Side-chain swaps in a minibinder for universal stress protein C

The target is universal stress protein C from Salmonella typhimurium.

Target sequence: MSYTHILVAVAVTPESHQLLAKAVSIARPVQAKVSLITLASDPELYNQFAAPMMEDLRAVMHEETENFLKMLGEKADYPIEQTFIASGELSQHILAVCRKHHVDLVICGNHNHSFFSRASCSAKSVVSASQVDVLLVPLAGD

Starting binder sequence: MSEKNRRELRRVLREVYRKEDASPEQVEVSVDEYERLVDLLMKKFGPHWFERVMKVFYKFANQ

In silico complex, binder last:
Amino acid sequence: MSYTHILVAVAVTPESHQLLAKAVSIARPVQAKVSLITLASDPELYNQFAAPMMEDLRAVMHEETENFLKMLGEKADYPIEQTFIASGELSQHILAVCRKHHVDLVICGNHNHSFFSRASCSAKSVVSASQVDVLLVPLAGD
Amino acid sequence: MSEKNRRELRRVLREVYRKEDASPEQVEVSVDEYERLVDLLMKKFGPHWFERVMKVFYKFANQ
């Protein structure tokens, strides 16, 4: 009847505050748990870089992504149950999280820009592959 | 990013690739792609991103 665990698929962009605020507005009246998932910036770059430099770049990107999620959650005025940073196929990670953590609603934004984000396509894959509800939220882009 | 920062970024990346024995064509393609990536991530993470990324590139250029 009411949702118990909402997973919010966010991008590293200012619009994600609006998306999380929407999710909290749905969660708060029913005291649903709210978790965050984002796709790590994975620069599938040309093979010309040495592996150690790529490792260092990924570490910096990962730290910045963690900091973004922390700041995003702090502004939400609602507890964040858990955060997930996925690499590769976002839909597979969303499905795994939904199964393991009993997520019954996935919320994602409609205005995804393409370099590192595939969230809207991944949302269709989640609905097709599972019985979790998906809510697409239009976001004002910068 | 500023033209000064763009020039320094490209210079440092070329130095990294010189040590990797990449062909001139491979070097310029890679430099172009990383320049675009740095620009994109500065918009996402803010201007401090340039300094953090340059620390990584300097580390490998100076090996």

Every structure and binding effect described here is computed, not measured.

1. Would E33L with K44W strengthen how the binder grips the target? No, the predicted grip is slightly weaker. In binder helix 2, position 33 only grazes target Y46 as either residue. K44 brushes target V12 and S41, whereas tryptophan lies against target T13 and P14. Elsewhere, contacts with target P43 and M61 and a hydrogen bond to target E64 disappear, which may outweigh the ring's gains. The starting sequence remains the working design.

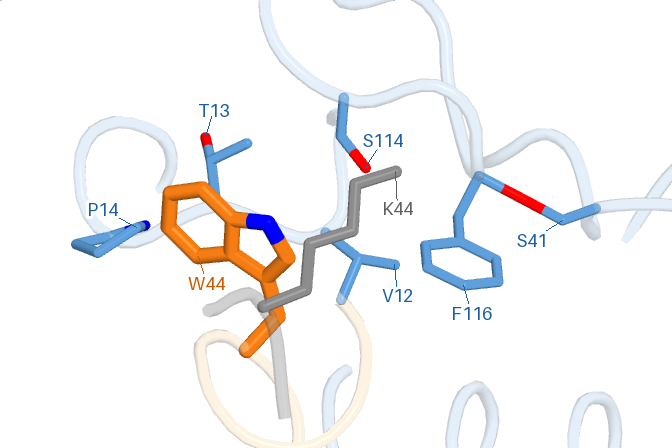
K44W near target V12, T13, P14 and S41, with the old side chain gray, the new one orange and target residues blue. These views use one predicted model apiece and draw its polar contacts as dashes; the text follows the consensus of the predictions, so the two can differ.

2. Is binding better after V16L, or not? Better, the prediction says. In binder helix 1, valine touches target M53, and the longer leucine reaches both F49 and M53, plausibly covering more of this hydrophobic patch. The binder also shifts, gaining contacts with target L45 and Q48 while losing some with P43, L57 and V60. V16L enters the working design.

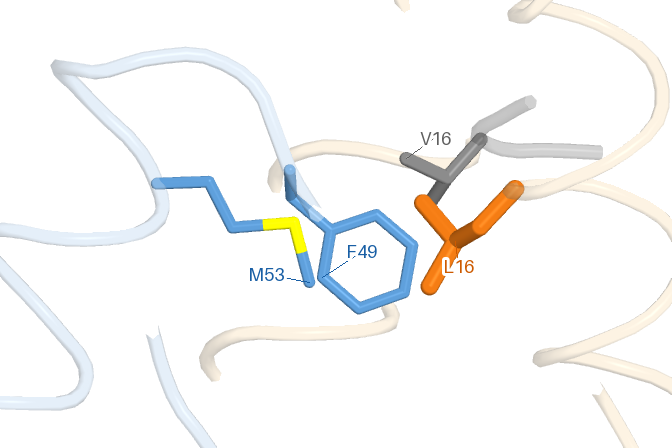
V16L beside target F49 and M53.

3. How does F45I with F57M rate: helps, hurts, or neutral? It hurts predicted binding badly. In the working design, F45 of helix 2 meets target V12, M61 and E64, while F57 of helix 3 meets target M53 and L57. The mutant cannot be placed reliably, so its contacts are unknown. Removing both rings may leave these surfaces poorly filled, but this pair cannot apportion the blame. Neither swap is kept.

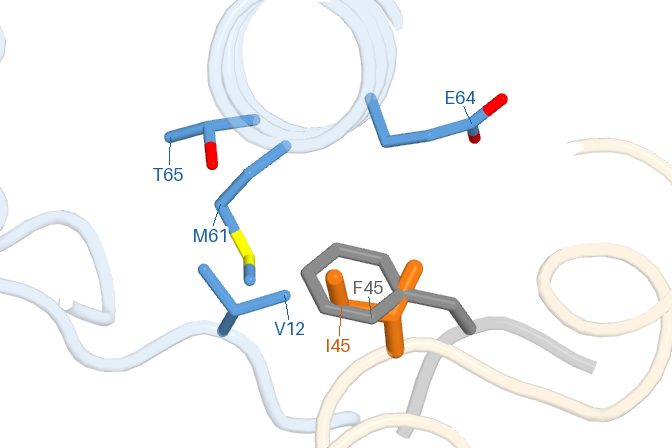
F45I with target V12, M61, E64 and T65.

4. May I ask whether W49E with R52Y is bad news for binding? Yes, very bad news, as computed. In binder helix 3, W49 rests against target M61 and E64, and R52 touches target V60 and forms salt bridges with E63 and E64. No dependable arrangement emerges for the mutant. Adding a negative charge and removing a positive one beside two target glutamates could cause repulsion. Both swaps are dropped.

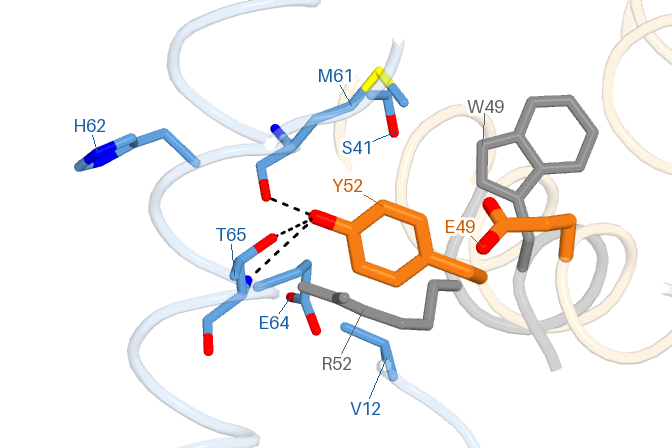
W49E and R52Y, with the old binder laid onto the new pose, near target M61, H62, E64 and T65.

5. W49V: good idea or bad idea for binding? Good idea; predicted affinity rises. Valine keeps the tryptophan's contact with target E64 but gives up M61. Along binder helix 2, S30 and K44 gain hydrogen bonds to target N47 and S41, and E33 meets target Y46, although some contacts with target L45 and Q48 go. Removing the bulky ring may let the binder settle more comfortably against this target loop. W49V joins the working design.

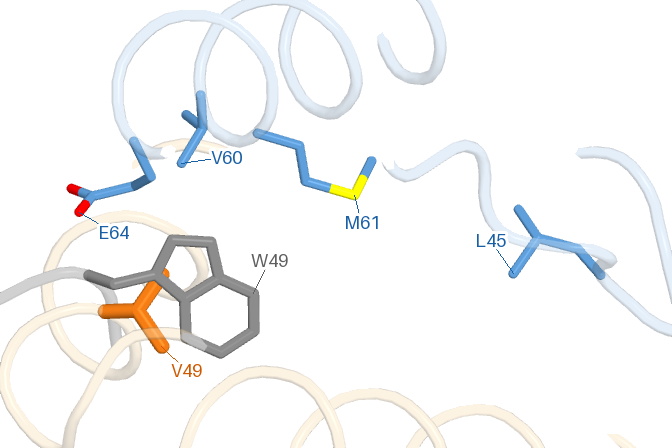
W49V with target L45, V60, M61 and E64.

6. Can I order V49I without worrying about losing binding? No, binding is predicted to drop. Isoleucine keeps the contact with target E64 and adds V60, yet binder S30 and E33 lose their hold on target N47 and Y46, while helix 1 gains contacts nearby. These trades do not clearly explain the drop. The working design keeps valine.

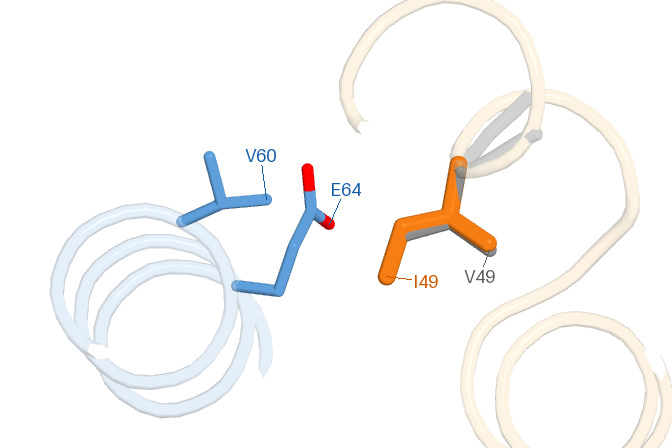
V49I beside target V60 and E64.

7. Would E20Q with V49I tighten the binder's grip? No, predicted binding stays roughly where it was. Isoleucine again adds target V60 to its contact with E64. In binder helix 1, E20 has no lasting partner, whereas glutamine skims target Q48 and F49. Since V49I alone hurts, the uncharged glutamine appears to offset that cost. The pair is not carried forward.

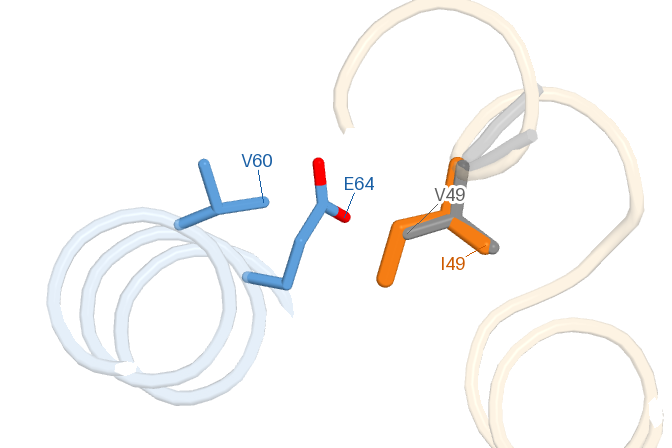
V49I in the double mutant, with target V60 and E64.

8. Is binding better after R52N, or not? Not better; it is about unchanged in the model. Arginine's contact with target V60 and salt bridges to E63 and E64 give way to a hydrogen bond from asparagine to target E64. The salt bridges therefore seem dispensable here, at least when a small polar group takes over. The working design keeps R52.

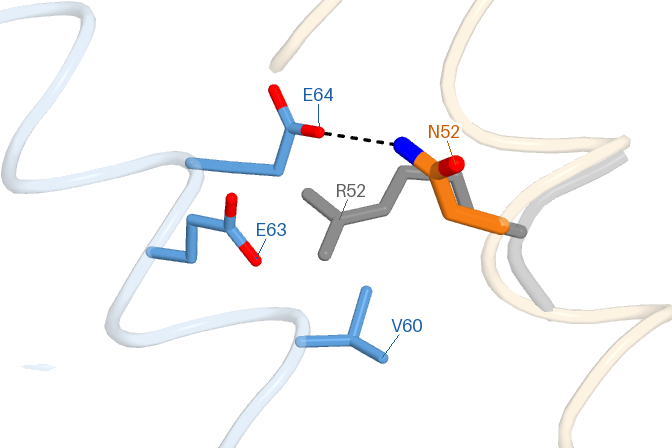
R52N facing target V60, E63 and E64.

9. Does Y34M with F60H help, hurt, or come out neutral? Neutral, by prediction. In binder helix 2, position 34 moves from target L45 and F49 to Y46. In helix 3, histidine preserves the phenylalanine's contacts with target P52 and M53 and hydrogen-bonds to D56, which may suit a polar ring. The swaps could each be harmless or could cancel, and neither is kept.

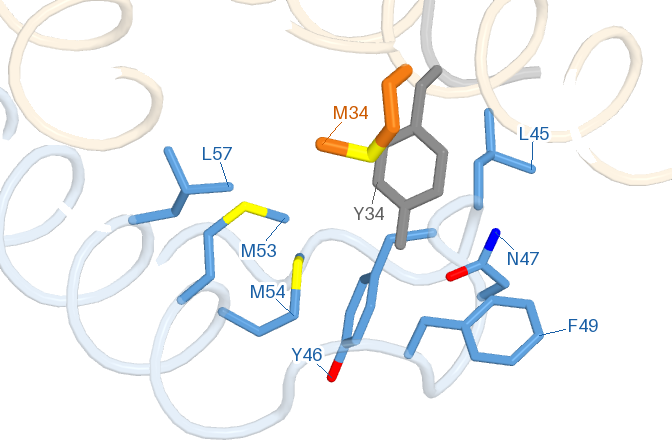
Y34M among target L45, Y46, N47, F49 and M53.

10. Is Q26T with K44M bad news for the binder? Yes, mildly so for predicted binding. Both sit in binder helix 2. Threonine loses the glutamine's faint touch on target N47. Methionine stays against target V12 but cannot donate the hydrogen bond that lysine gives target S41. Either loss might contribute, and the working design is unchanged.

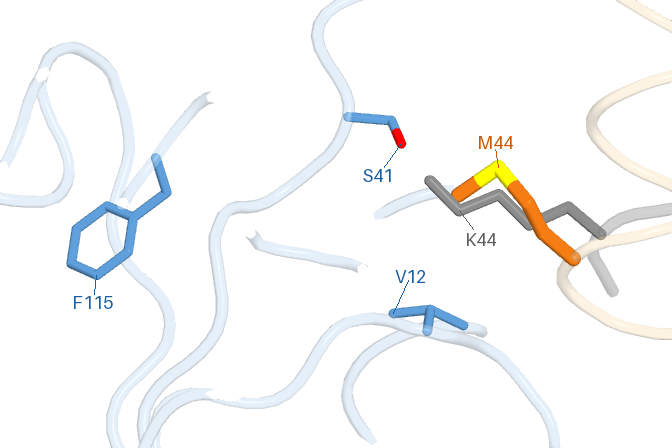
K44M near target V12, S41 and F115.

11. What about K44S: good idea or bad? A slightly bad one; computed binding dips. Serine still touches target V12 and hydrogen-bonds to its backbone, but the bond to target S41 is gone. Tryptophan and methionine here also accompany small declines, so lysine's long, charged side chain may suit this loop better. K44 stays.

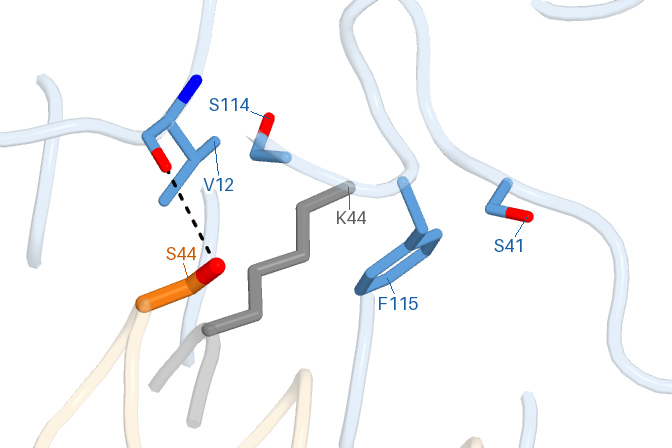
K44S with target V12, S41, S114 and F115.

12. Can I order L16K with F60M and count on keeping binding? No, binding is expected to fall. Binder position 16 trades target F49 for M53, and neighboring Y17 also leaves target F49. Methionine at binder position 60 holds target P52 and M53 but loses D56. A charge on the hydrophobic patch is a plausible cost, though neither swap is tested alone. Both are set aside.

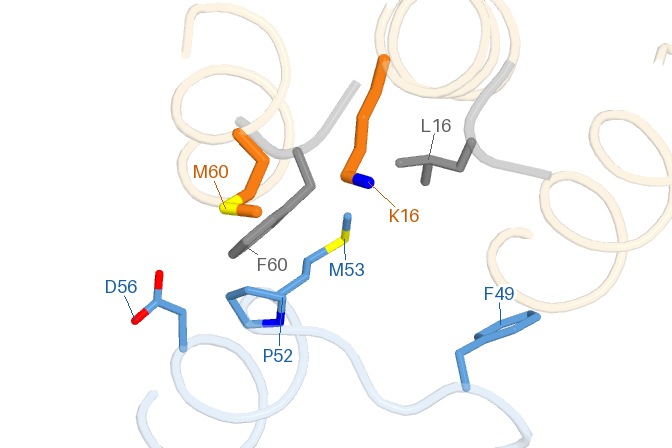
L16K and F60M around target F49, P52, M53 and D56.

13. Would F57M alone strengthen the grip? No, it weakens the modelled grip. Phenylalanine spans target M53 and L57, while methionine reaches only M53, suggesting that the broad ring fits this helix face better than a flexible chain. The loss is smaller than in mutant 3, hinting that F45I adds damage there, although the two start from different working designs. F57 is retained.

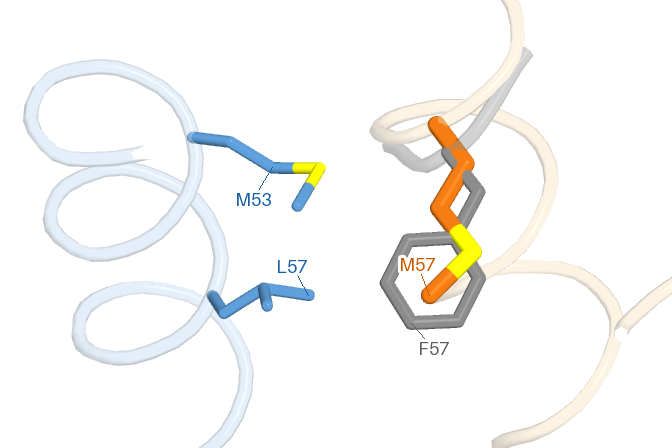
F57M against target M53 and L57.

14. Is binding better after F60V, or not? Not better; the prediction hardly moves. Valine keeps target M53, loses P52 and D56, and picks up F49. Elsewhere, binder L40 reaches target F115 and F116. An aromatic ring does not appear essential at binder position 60, but the working design keeps it.

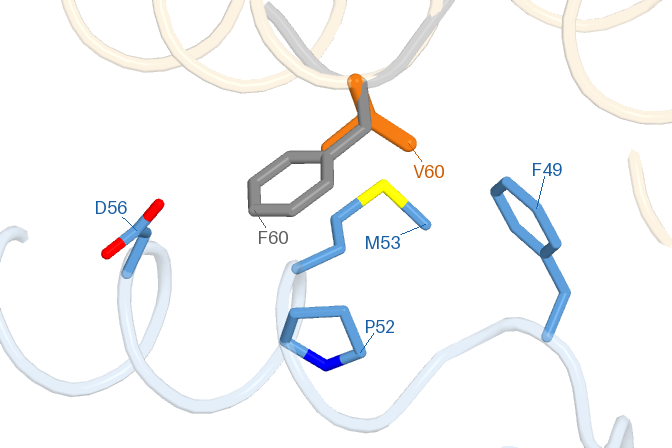
F60V with target F49, P52, M53 and D56.

15. How does V56I rate: helpful, harmful, or neutral? Neutral for computed binding. In binder helix 3, both side chains lie against target D56 and L57. The extra carbon finds no new partner, which may be why so little changes. V56 remains.

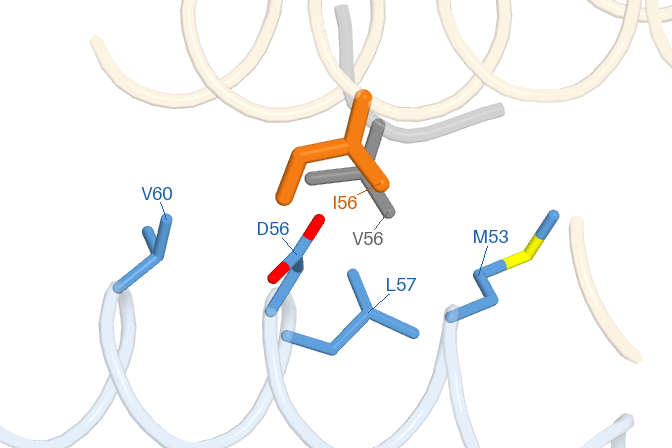
V56I beside target M53, D56, L57 and V60.

16. May I ask whether Q26L with L37I is bad news? No, it is predicted to be neither good nor bad. Binder position 26 exchanges a glancing contact with target N47 for one with Q48. Further along helix 2, isoleucine keeps target L45 and adds E44. However, binder E33 now sits near the like-charged target E44, and binder K44 loses its bond to target S41, so gains and costs may balance. Neither swap is adopted.

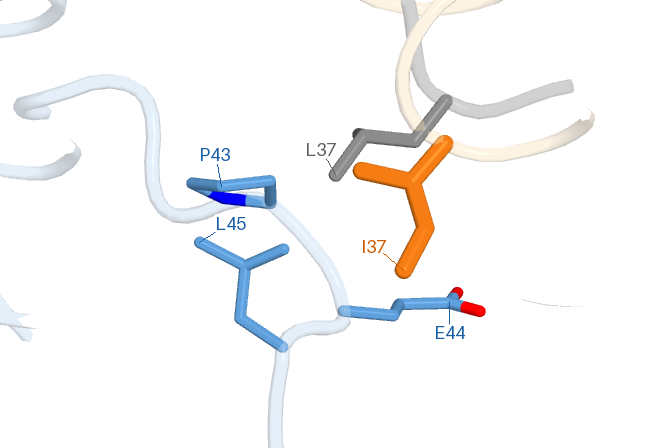
L37I next to target P43, E44 and L45.

17. E20Q with L40R: good idea or bad idea? Good idea; modelled affinity rises. Neither original residue has a consistent target contact. Now Q20 in binder helix 1 rests on target F49, and R40 in helix 2 hydrogen-bonds to the backbone of target P43. A neutral amide may sit beside a ring more easily than a carboxylate does, and arginine is a far-reaching hydrogen-bond donor. Mutant 7 suggests that E20Q contributes, but the shares here are unknown. Both enter the working design.

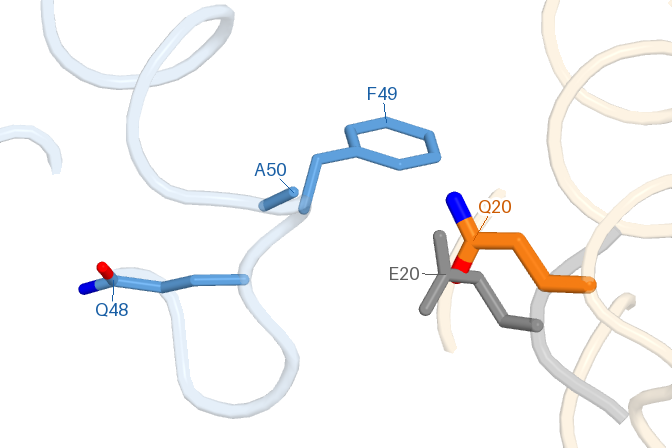
E20Q near target Q48, F49 and A50.

18. Can I order L37F without fear of losing binding? Yes, predicted binding holds steady. Leucine touches target P43 and L45 in the working design, and phenylalanine keeps both while extending to target L57 and M61. Binder F60 meanwhile loses target D56. The contacts do not show why the wider reach brings no gain. L37 stays.

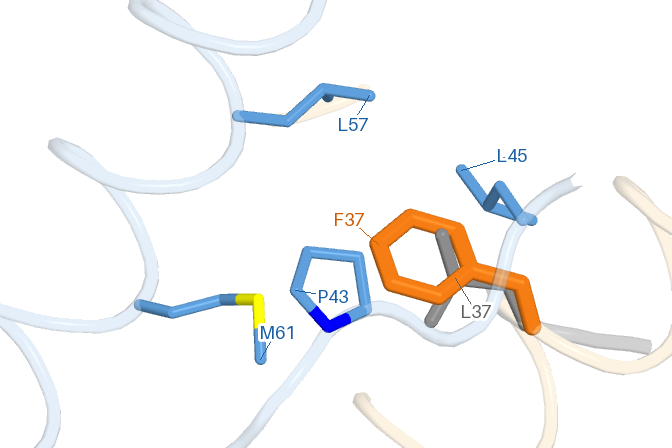
L37F among target P43, L45, L57 and M61.

19. Would D21G with Y34M strengthen the binder's hold? Yes, the predicted hold is slightly stronger. In the binder loop after helix 1, D21 has no regular partner, while glycine just brushes target F49. Methionine keeps the tyrosine's contact with target L45, gives up F49 and the hydrogen bonds to the N47 and F49 backbone, and reaches M53 and L57. Binder A22 and Q26 close onto target F49 as L16 leaves it. A more flexible loop, a better hydrophobic fit, or both could be responsible. Both swaps are kept.

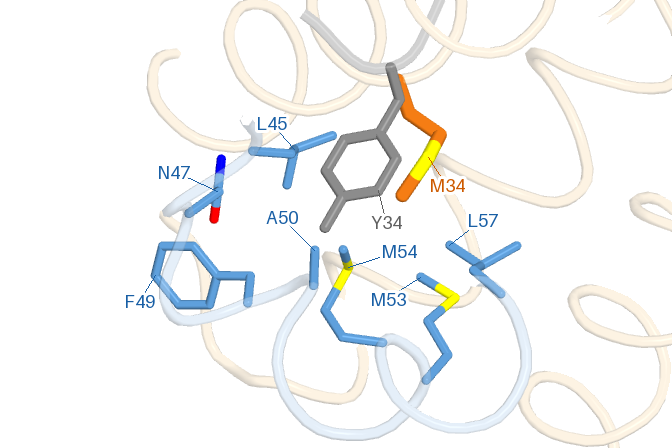
Y34M surrounded by target L45, N47, F49, M53 and L57.

The best design of the series carries V16L, E20Q, D21G, Y34M, L40R and W49V. It is predicted to bind far better than the start, and its interface is modelled with confidence.

Final binder sequence: MSEKNRRELRRVLRELYRKQGASPEQVEVSVDEMERLVDRLMKKFGPHVFERVMKVFYKFANQ

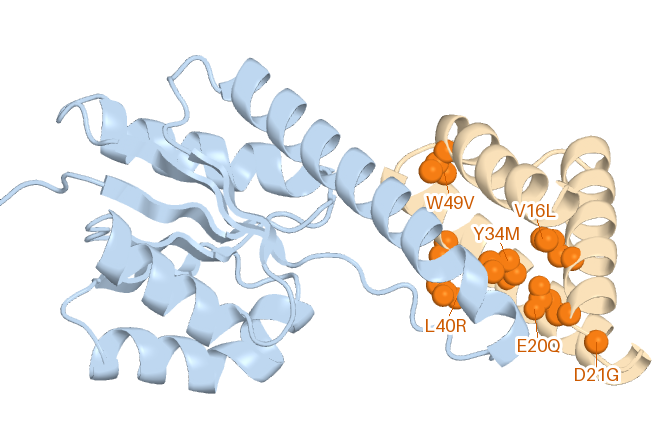
The whole final complex, with the target pale blue, the binder pale orange and side chains that differ from the start as orange spheres.

The predictions favor a binder that covers target F49, M53 and L57 with uncharged, mostly hydrophobic side chains. Leucine at binder position 16 and phenylalanine at 57 have support from single swaps, while glutamine at 20, glycine at 21 and methionine at 34 have support only from combinations. Near target E64, they favor valine at binder position 49 over tryptophan or isoleucine, with binder F45 left in place. Along the target loop, they favor long, positively charged hydrogen-bond donors: binder K44 for target S41 and, less certainly, binder R40 for the backbone of target P43.

Binder positions 37, 52, 56 and 60 are more forgiving, accepting phenylalanine, asparagine, isoleucine and valine, respectively, with little predicted change. The predictions argue against replacing binder K44 or removing the F57 ring, especially together with that of F45. On the evidence of paired swaps, they also disfavor a lysine against the target's F49 and M53 patch and an acidic side chain facing its E63 and E64.